Binding an AsnC/Lrp ligand-binding domain with an antibody Fv

A surface that mixes charged and hydrophobic side chains poses a chemical problem: a binder must cover the nonpolar atoms without stripping water from charges it cannot pair. Our target, a transcription regulator AsnC/Lrp ligand binding domain-containing protein, presents such a site across its helices, strands and loops.

The target sequence is: MPVLAFIFIECTVGKAKDVAKKIAKISGVRISHAVTGAYDTIALIEAPDVNALGTTVVSKIQAVPGVLRTSTNVVVE

The starting Fv is: VH: QVQLVESGGGVVRPGRSLRLSCAASGFTFSDYEMNWVRQAPGKGLEWVAYIAPPGSLSYYRDSVKGRFTISRDDSKNTLYLQMNSLRTEDTAVYYCARVLGYDERLGTPTRAMDVWGLGTTVTVSS VL: DIVMTQSPLSLSVTPGEPASISCRSSQSVLFLGLVNDLDWYLQKPGHSPQLLIYLASKRFSGVPDRFSGSGSGTEYTLKISRVEAEDVGVYYCMQYYRSPFTFGQGTKLEIK

This is the structural model for those sequences.
Amino acid sequence: MPVLAFIFIECTVGKAKDVAKKIAKISGVRISHAVTGAYDTIALIEAPDVNALGTTVVSKIQAVPGVLRTSTNVVVE
Amino acid sequence: QVQLVESGGGVVRPGRSLRLSCAASGFTFSDYEMNWVRQAPGKGLEWVAYIAPPGSLSYYRDSVKGRFTISRDDSKNTLYLQMNSLRTEDTAVYYCARVLGYDERLGTPTRAMDVWGLGTTVTVSS
Amino acid sequence: DIVMTQSPLSLSVTPGEPASISCRSSQSVLFLGLVNDLDWYLQKPGHSPQLLIYLASKRFSGVPDRFSGSGSGTEYTLKISRVEAEDVGVYYCMQYYRSPFTFGQGTKLEIK
């Protein structure tokens, strides 16, 4: 079964929309939007397993310019 | 202009291996996720495997896991399907398909397959 | 696995008349209540499949506006407002909500 995770993202001031757009183009990303509230961008990501989630999708998100911190929240069935 | 051409199909006995290739042209192959989709004679379409660039993110249907390996060589604009331990139920035309991935106009990720190859035939029989 | 069930499996239409094809999923393919992860493909006789509709209702580039898609959740419909000879072939719905991605069994459209 594939795994899903919500990624809560803190961004450099003024970068939330740019970050959301860049993240949306990463393979494995299902949803990416700039938001209001405690975080600046929220993404939903998918991978074949938990290891692939971290090594192939989360790491690419963290490499996007403007991303300061990420919080990975794996969806529990 | 945009084109996908499969090759490597053939007739083999159960338990043997084949390697399918899909040559891409007319677009930047390294920007696109890819699928293999198959169609048994007289039957419907069946998704087989998915791969994202540069090749470390992949998915398989359960019936082929451990037997088939999807891979890509972006420097050669080529997608591969290594098929081991072939069974008679693997008999099909195999298509490669380009995944749209993200539509700039809609601003939304999608897994729709916008370009398909012509297919290559694999027959597994005693 | 999500099972996609099409109806009818075959249909014969007089040119110029409408056609409607239904696709039901065994569970919702409406992602997060927002995005319908459902495509429609046409396979003309002797050809590879071609994309018609994605995200349940979005026409792919170059697809005539007589094709429209609708639905949400578990029930989806492809409509052809006026069938033409070039529309002959087998129509497939496909979900990509969850792996393994699955197709419906196909609907063969013929001209009377």

Every structure and outcome here reflects how a prediction model sees the interface, and none comes from an experiment. Numbering is sequential along each chain and follows no antibody scheme. The starting Fv is our first lead.

In trial 1, light-chain F31L yields a binder predicted to grip the target far more firmly than the start. Leucine lies against the same strand residues as phenylalanine, target Arg30, Ile31 and Leu44. In addition, light-chain Leu32 now reaches target Phe6, and heavy-chain Glu104 forms a salt bridge with target Lys21. The smaller hydrophobic side chain may let the whole Fv settle better. This variant becomes the current lead.

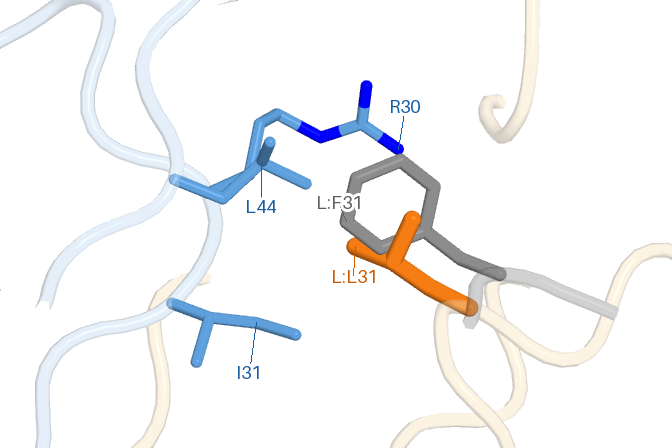
Light-chain F31L beside target Arg30, Ile31 and Leu44, with the old side chain gray, the new one orange and the target blue. Dashes in these pictures mark polar contacts in a single prediction; the text goes by what most predictions agree on, which may be fewer bonds.

In trial 2, the model suggests that heavy-chain L57H + heavy-chain Y59F + light-chain L31V likely diminishes binding. Val31 keeps only target Ile31, so it may be too short to span its patch. His57 trades target Ala47 for a hydrogen bond to Thr56, Phe59 retains its packing, and heavy-chain Glu33 loses its hydrogen bond to target Ser27. We cannot assign the loss to one substitution, and none is kept.

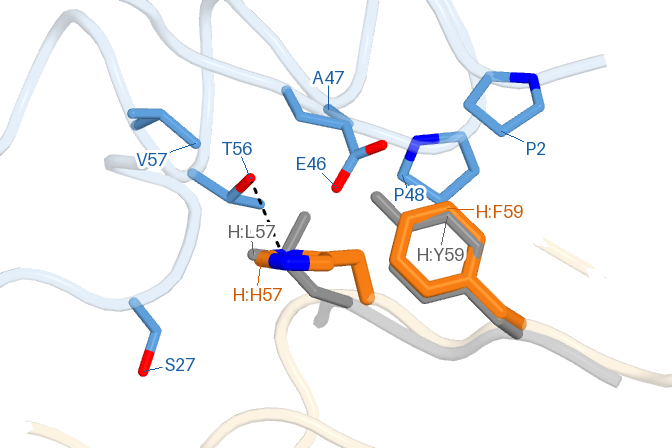
Heavy-chain L57H + Y59F near target Pro2, Ser27, Glu46, Ala47, Pro48 and Thr56.

In trial 3, the heavy-chain P109S variant's predicted grip is much looser than before. Proline rests against target Ala24 and Arg30. Serine leaves Ala24 and hydrogen-bonds to the target backbone at Val29 and Arg30, while contacts shift elsewhere, with gains on the light chain and losses in CDR-H2. The new bonds apparently cannot replace the packing and rigidity of the ring, so proline stays.

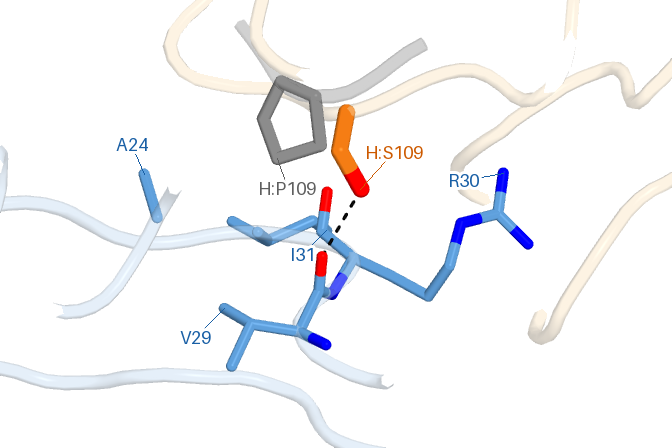
Heavy-chain P109S with target Ala24, Val29, Arg30 and Ile31.

In trial 4, heavy-chain Y59A yields a binder expected to hold the target far less firmly than the current lead. Tyrosine covers target Pro2, Ala47 and Pro48, whereas alanine makes no lasting contact. A methyl group seems unable to reach this nonpolar patch, and tyrosine remains.

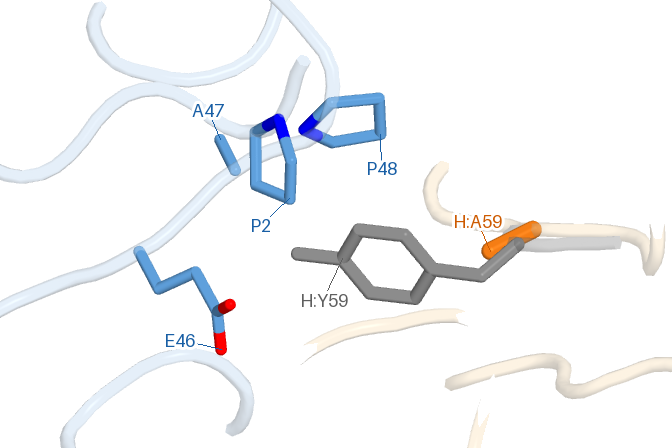
Heavy-chain Y59A with target Pro2, Glu46, Ala47 and Pro48.

In trial 5, the prediction is that light-chain Y97F likely leaves binding about the same. Both residues hydrogen-bond to target Arg30 through their backbone, which may explain why the hydroxyl is dispensable. Heavy-chain Arg111 stops packing against that arginine, at no evident cost. The current lead is unchanged.

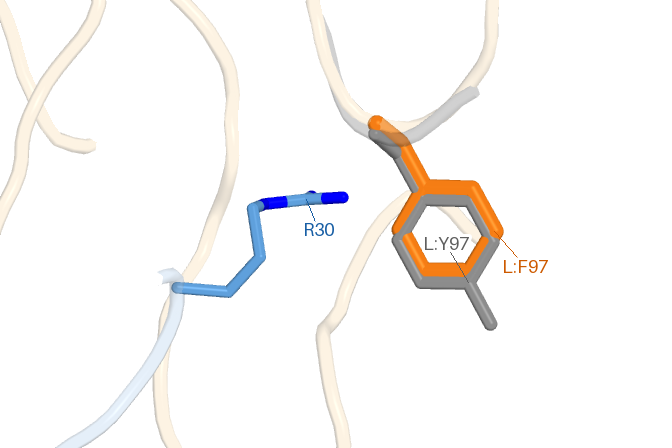
Light-chain Y97F beside target Arg30.

In trial 6, the light-chain L31Q variant's modelled grip is far looser than before. Glutamine still touches target Arg30, Ile31 and Leu44, and light-chain Tyr96 even gains a backbone hydrogen bond to Arg30, so contacts alone do not explain the result. One plausible cost is removing water from a polar amide to set it against hydrophobic side chains. Leucine is retained.

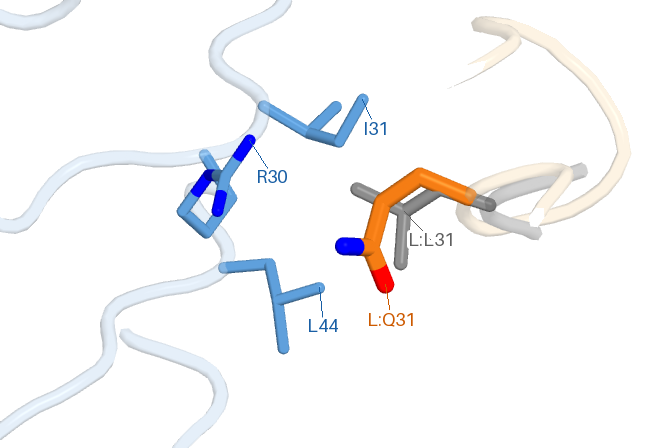
Light-chain L31Q with target Arg30, Ile31 and Leu44.

In trial 7, heavy-chain Y102G yields a binder predicted to grip far less firmly than the current lead. Tyrosine lies against Ala24 and Lys25 on a target helix. The model cannot place the glycine variant reliably, so its contacts are unknown. Lost ring packing and a more flexible CDR-H3 are both possible causes. Tyrosine stays.

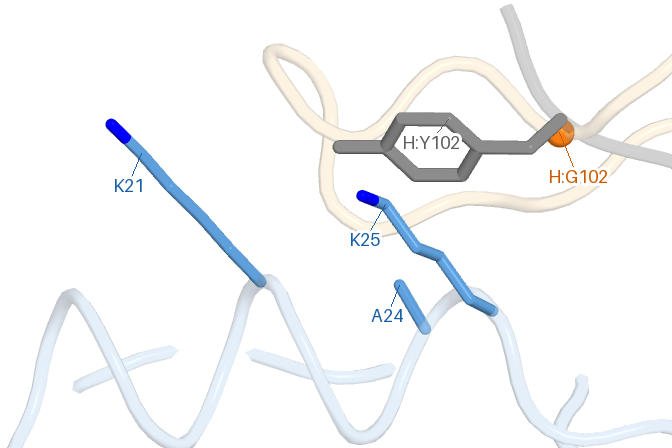
Heavy-chain Y102G with target Lys21, Ala24 and Lys25.

In trial 8, according to the model, heavy-chain E33S + P54Q + L57D likely diminishes binding greatly. Ser33 loses the glutamate's hydrogen bond to target Ser27, and Gln54 finds no steady partner where proline grazed target Lys60. Asp57 only brushes target Pro48, giving up Ser27 and Ala47. A carboxylate probably suits this largely nonpolar spot poorly, but its effect is not isolated. All three are discarded.

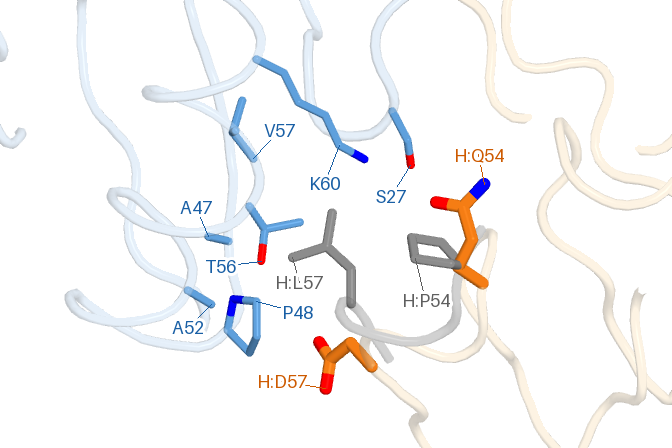
Heavy-chain L57D + P54Q near target Ser27, Ala47, Pro48 and Lys60.

In trial 9, the heavy-chain P53I variant's computed grip is looser than before. The residue's backbone hydrogen bond moves from target Lys60 to Ser27, and heavy-chain Leu57 comes away from target Ser27 and Ala47. The beta-branched isoleucine may reshape CDR-H2 at its neighbour's expense. It is not adopted.

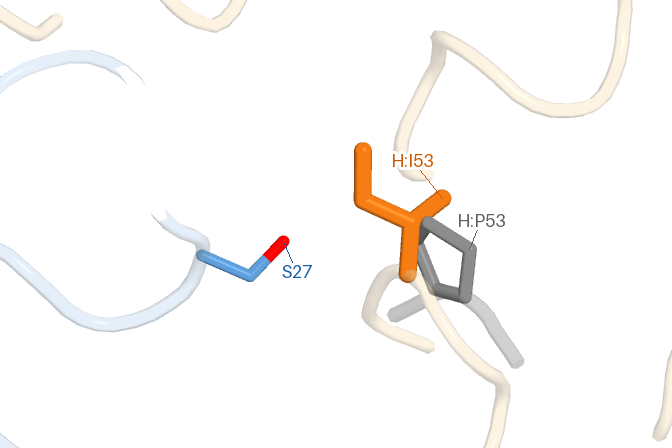
Heavy-chain P53I beside target Ser27.

In trial 10, light-chain D37W yields a binder expected to grip less firmly than the current lead. Aspartate forms a salt bridge with target Arg30. Tryptophan merely leans on that arginine, and heavy-chain Arg111 loses its packing there. Bulk appears to be a poor substitute for a complementary charge, so aspartate remains.

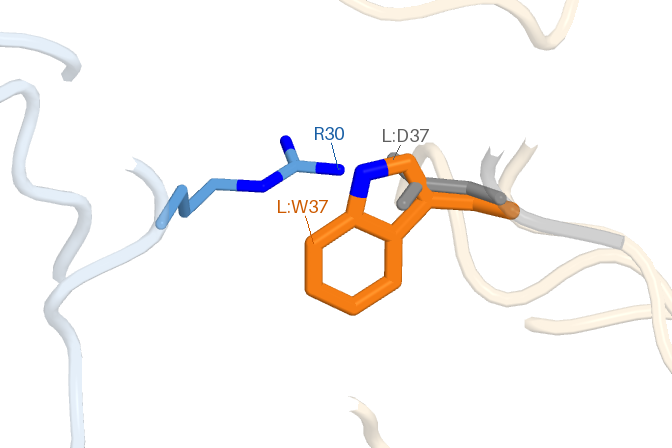
Light-chain D37W beside target Arg30.

In trial 11, the model indicates that heavy-chain S56A likely has little effect on binding. Serine and alanine both just graze target Thr56, suggesting that the hydroxyl contributes little. The current lead keeps serine.

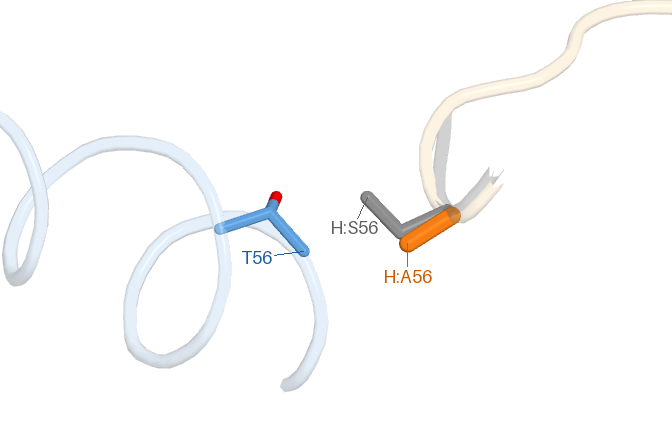
Heavy-chain S56A beside target Thr56.

In trial 12, the heavy-chain L57F variant's predicted grip is tighter than before. Phenylalanine keeps leucine's contacts with target Ser27 and Pro48 but drops Ala47, so no new partner explains the gain. Aromatic faces often sit well against proline rings, and a better fit may be responsible. This variant, which also carries light-chain F31L, becomes the current lead.

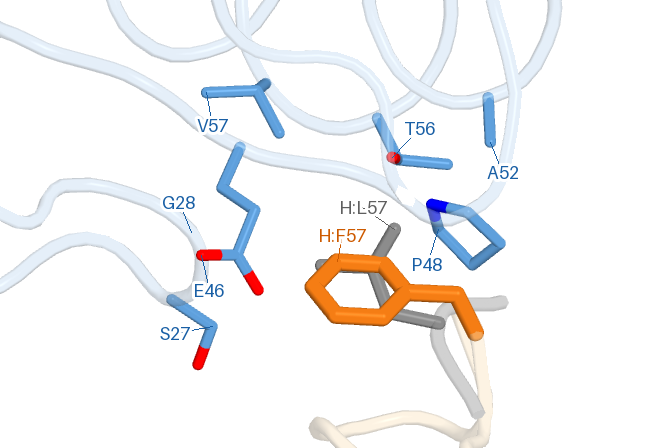
Heavy-chain L57F with target Ser27, Gly28, Glu46, Pro48 and Thr56.

In trial 13, heavy-chain F57L + heavy-chain E104D + light-chain Y97W yields a binder modelled to grip far less firmly than the current lead. Leu57 regains target Ala47 but undoes the preceding substitution. Asp104, one methylene shorter than glutamate, loses the salt bridges to target Lys21 and Lys25, while Trp97 preserves the backbone bond to target Arg30. The reversal probably contributes, and the shorter reach may add to it. None is carried forward.

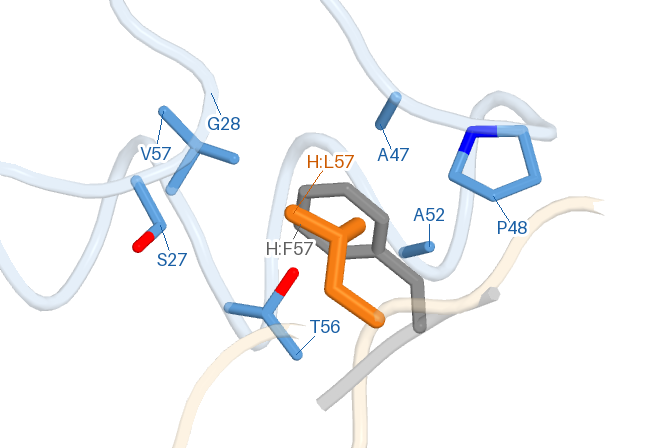
Heavy-chain F57L with target Ser27, Gly28, Ala47, Pro48 and Thr56.

In trial 14, the model suggests that heavy-chain R111G likely diminishes binding. Arginine sits against the like-charged target Arg30 but also forms a salt bridge with target Glu46. Glycine loses both contacts, and heavy-chain Tyr59 loses its hydrogen bond to Glu46. The arginine's interactions seem to outweigh any repulsion, and it stays.

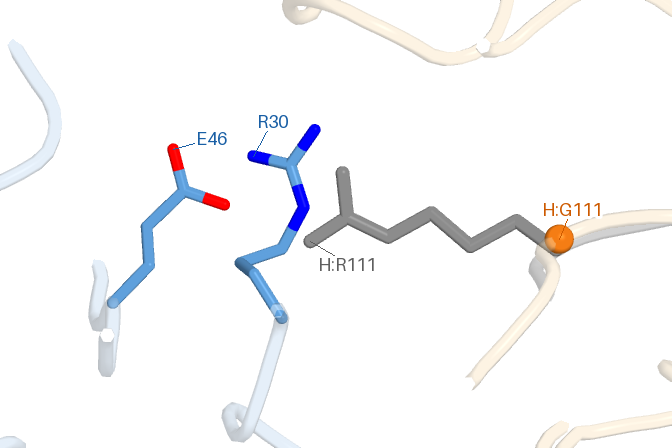
Heavy-chain R111G with target Arg30 and Glu46.

In trial 15, the light-chain A56G variant's expected grip is about as tight as before. Neither residue makes sustained contact with the target, which fits a neutral result. The current lead stands.

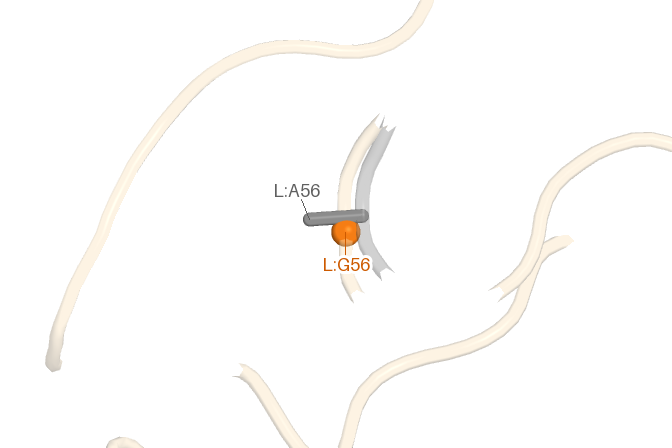
Light-chain A56G, with no target residue close enough to draw.

In trial 16, heavy-chain P53L + heavy-chain P54E + light-chain Y96D yields a binder predicted to grip more firmly than the current lead. Both prolines make only glancing contact in that lead. Leu53 now nestles against target Ser27 with a backbone hydrogen bond, and Glu54 forms a salt bridge with target Lys60. Asp96, like tyrosine, only skims target Arg30, and heavy-chain Glu104 loses its bridge to target Lys21. The new charge pair is a plausible explanation, but the credit belongs to the combination, and all three are kept.

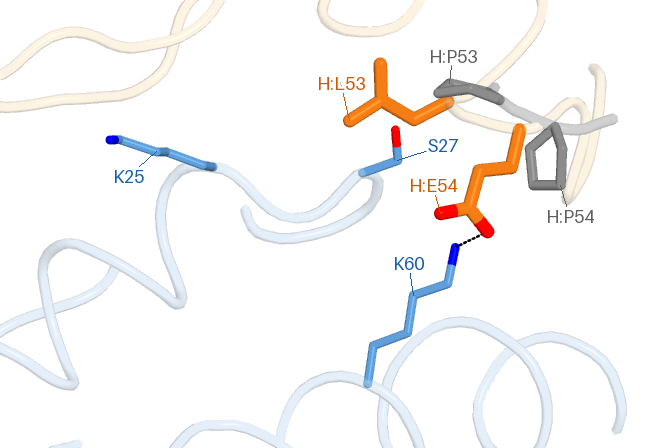
Heavy-chain P53L + P54E with target Lys25, Ser27 and Lys60.

The best design overall therefore carries heavy-chain P53L + P54E + L57F and light-chain F31L + Y96D. Its interface is modelled with confidence, and it is predicted to bind far better than the start.

Its sequence is: VH: QVQLVESGGGVVRPGRSLRLSCAASGFTFSDYEMNWVRQAPGKGLEWVAYIALEGSFSYYRDSVKGRFTISRDDSKNTLYLQMNSLRTEDTAVYYCARVLGYDERLGTPTRAMDVWGLGTTVTVSS VL: DIVMTQSPLSLSVTPGEPASISCRSSQSVLLLGLVNDLDWYLQKPGHSPQLLIYLASKRFSGVPDRFSGSGSGTEYTLKISRVEAEDVGVYYCMQDYRSPFTFGQGTKLEIK

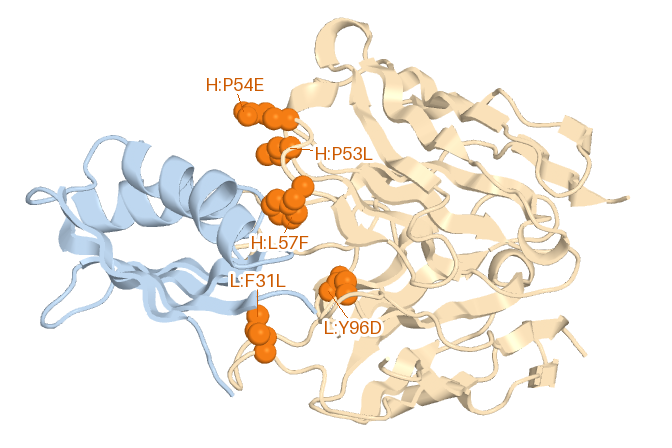
The whole final complex, with the target pale blue, the binder pale orange and side chains that differ from the start as orange spheres.

What does this target want from a binder? The predictions favor hydrophobic side chains matched in size to each patch. Against target Ile31 and Leu44, light-chain position 31 does far better with leucine than with phenylalanine or glutamine. Around target Pro48 they favor the aromatic rings of heavy-chain Phe57 and Tyr59, and at target Ala24 the packing of heavy-chain Tyr102 and Pro109.

They also favor paired charges: light-chain Asp37 with target Arg30, heavy-chain Arg111 with target Glu46 and, on the evidence of a combination only, heavy-chain Glu54 with target Lys60. Light-chain position 97 and position 56 of either chain tolerate the small changes tried. The predictions argue against trimming away packing rings, placing polar groups on nonpolar patches, and exchanging a salt bridge for bulk.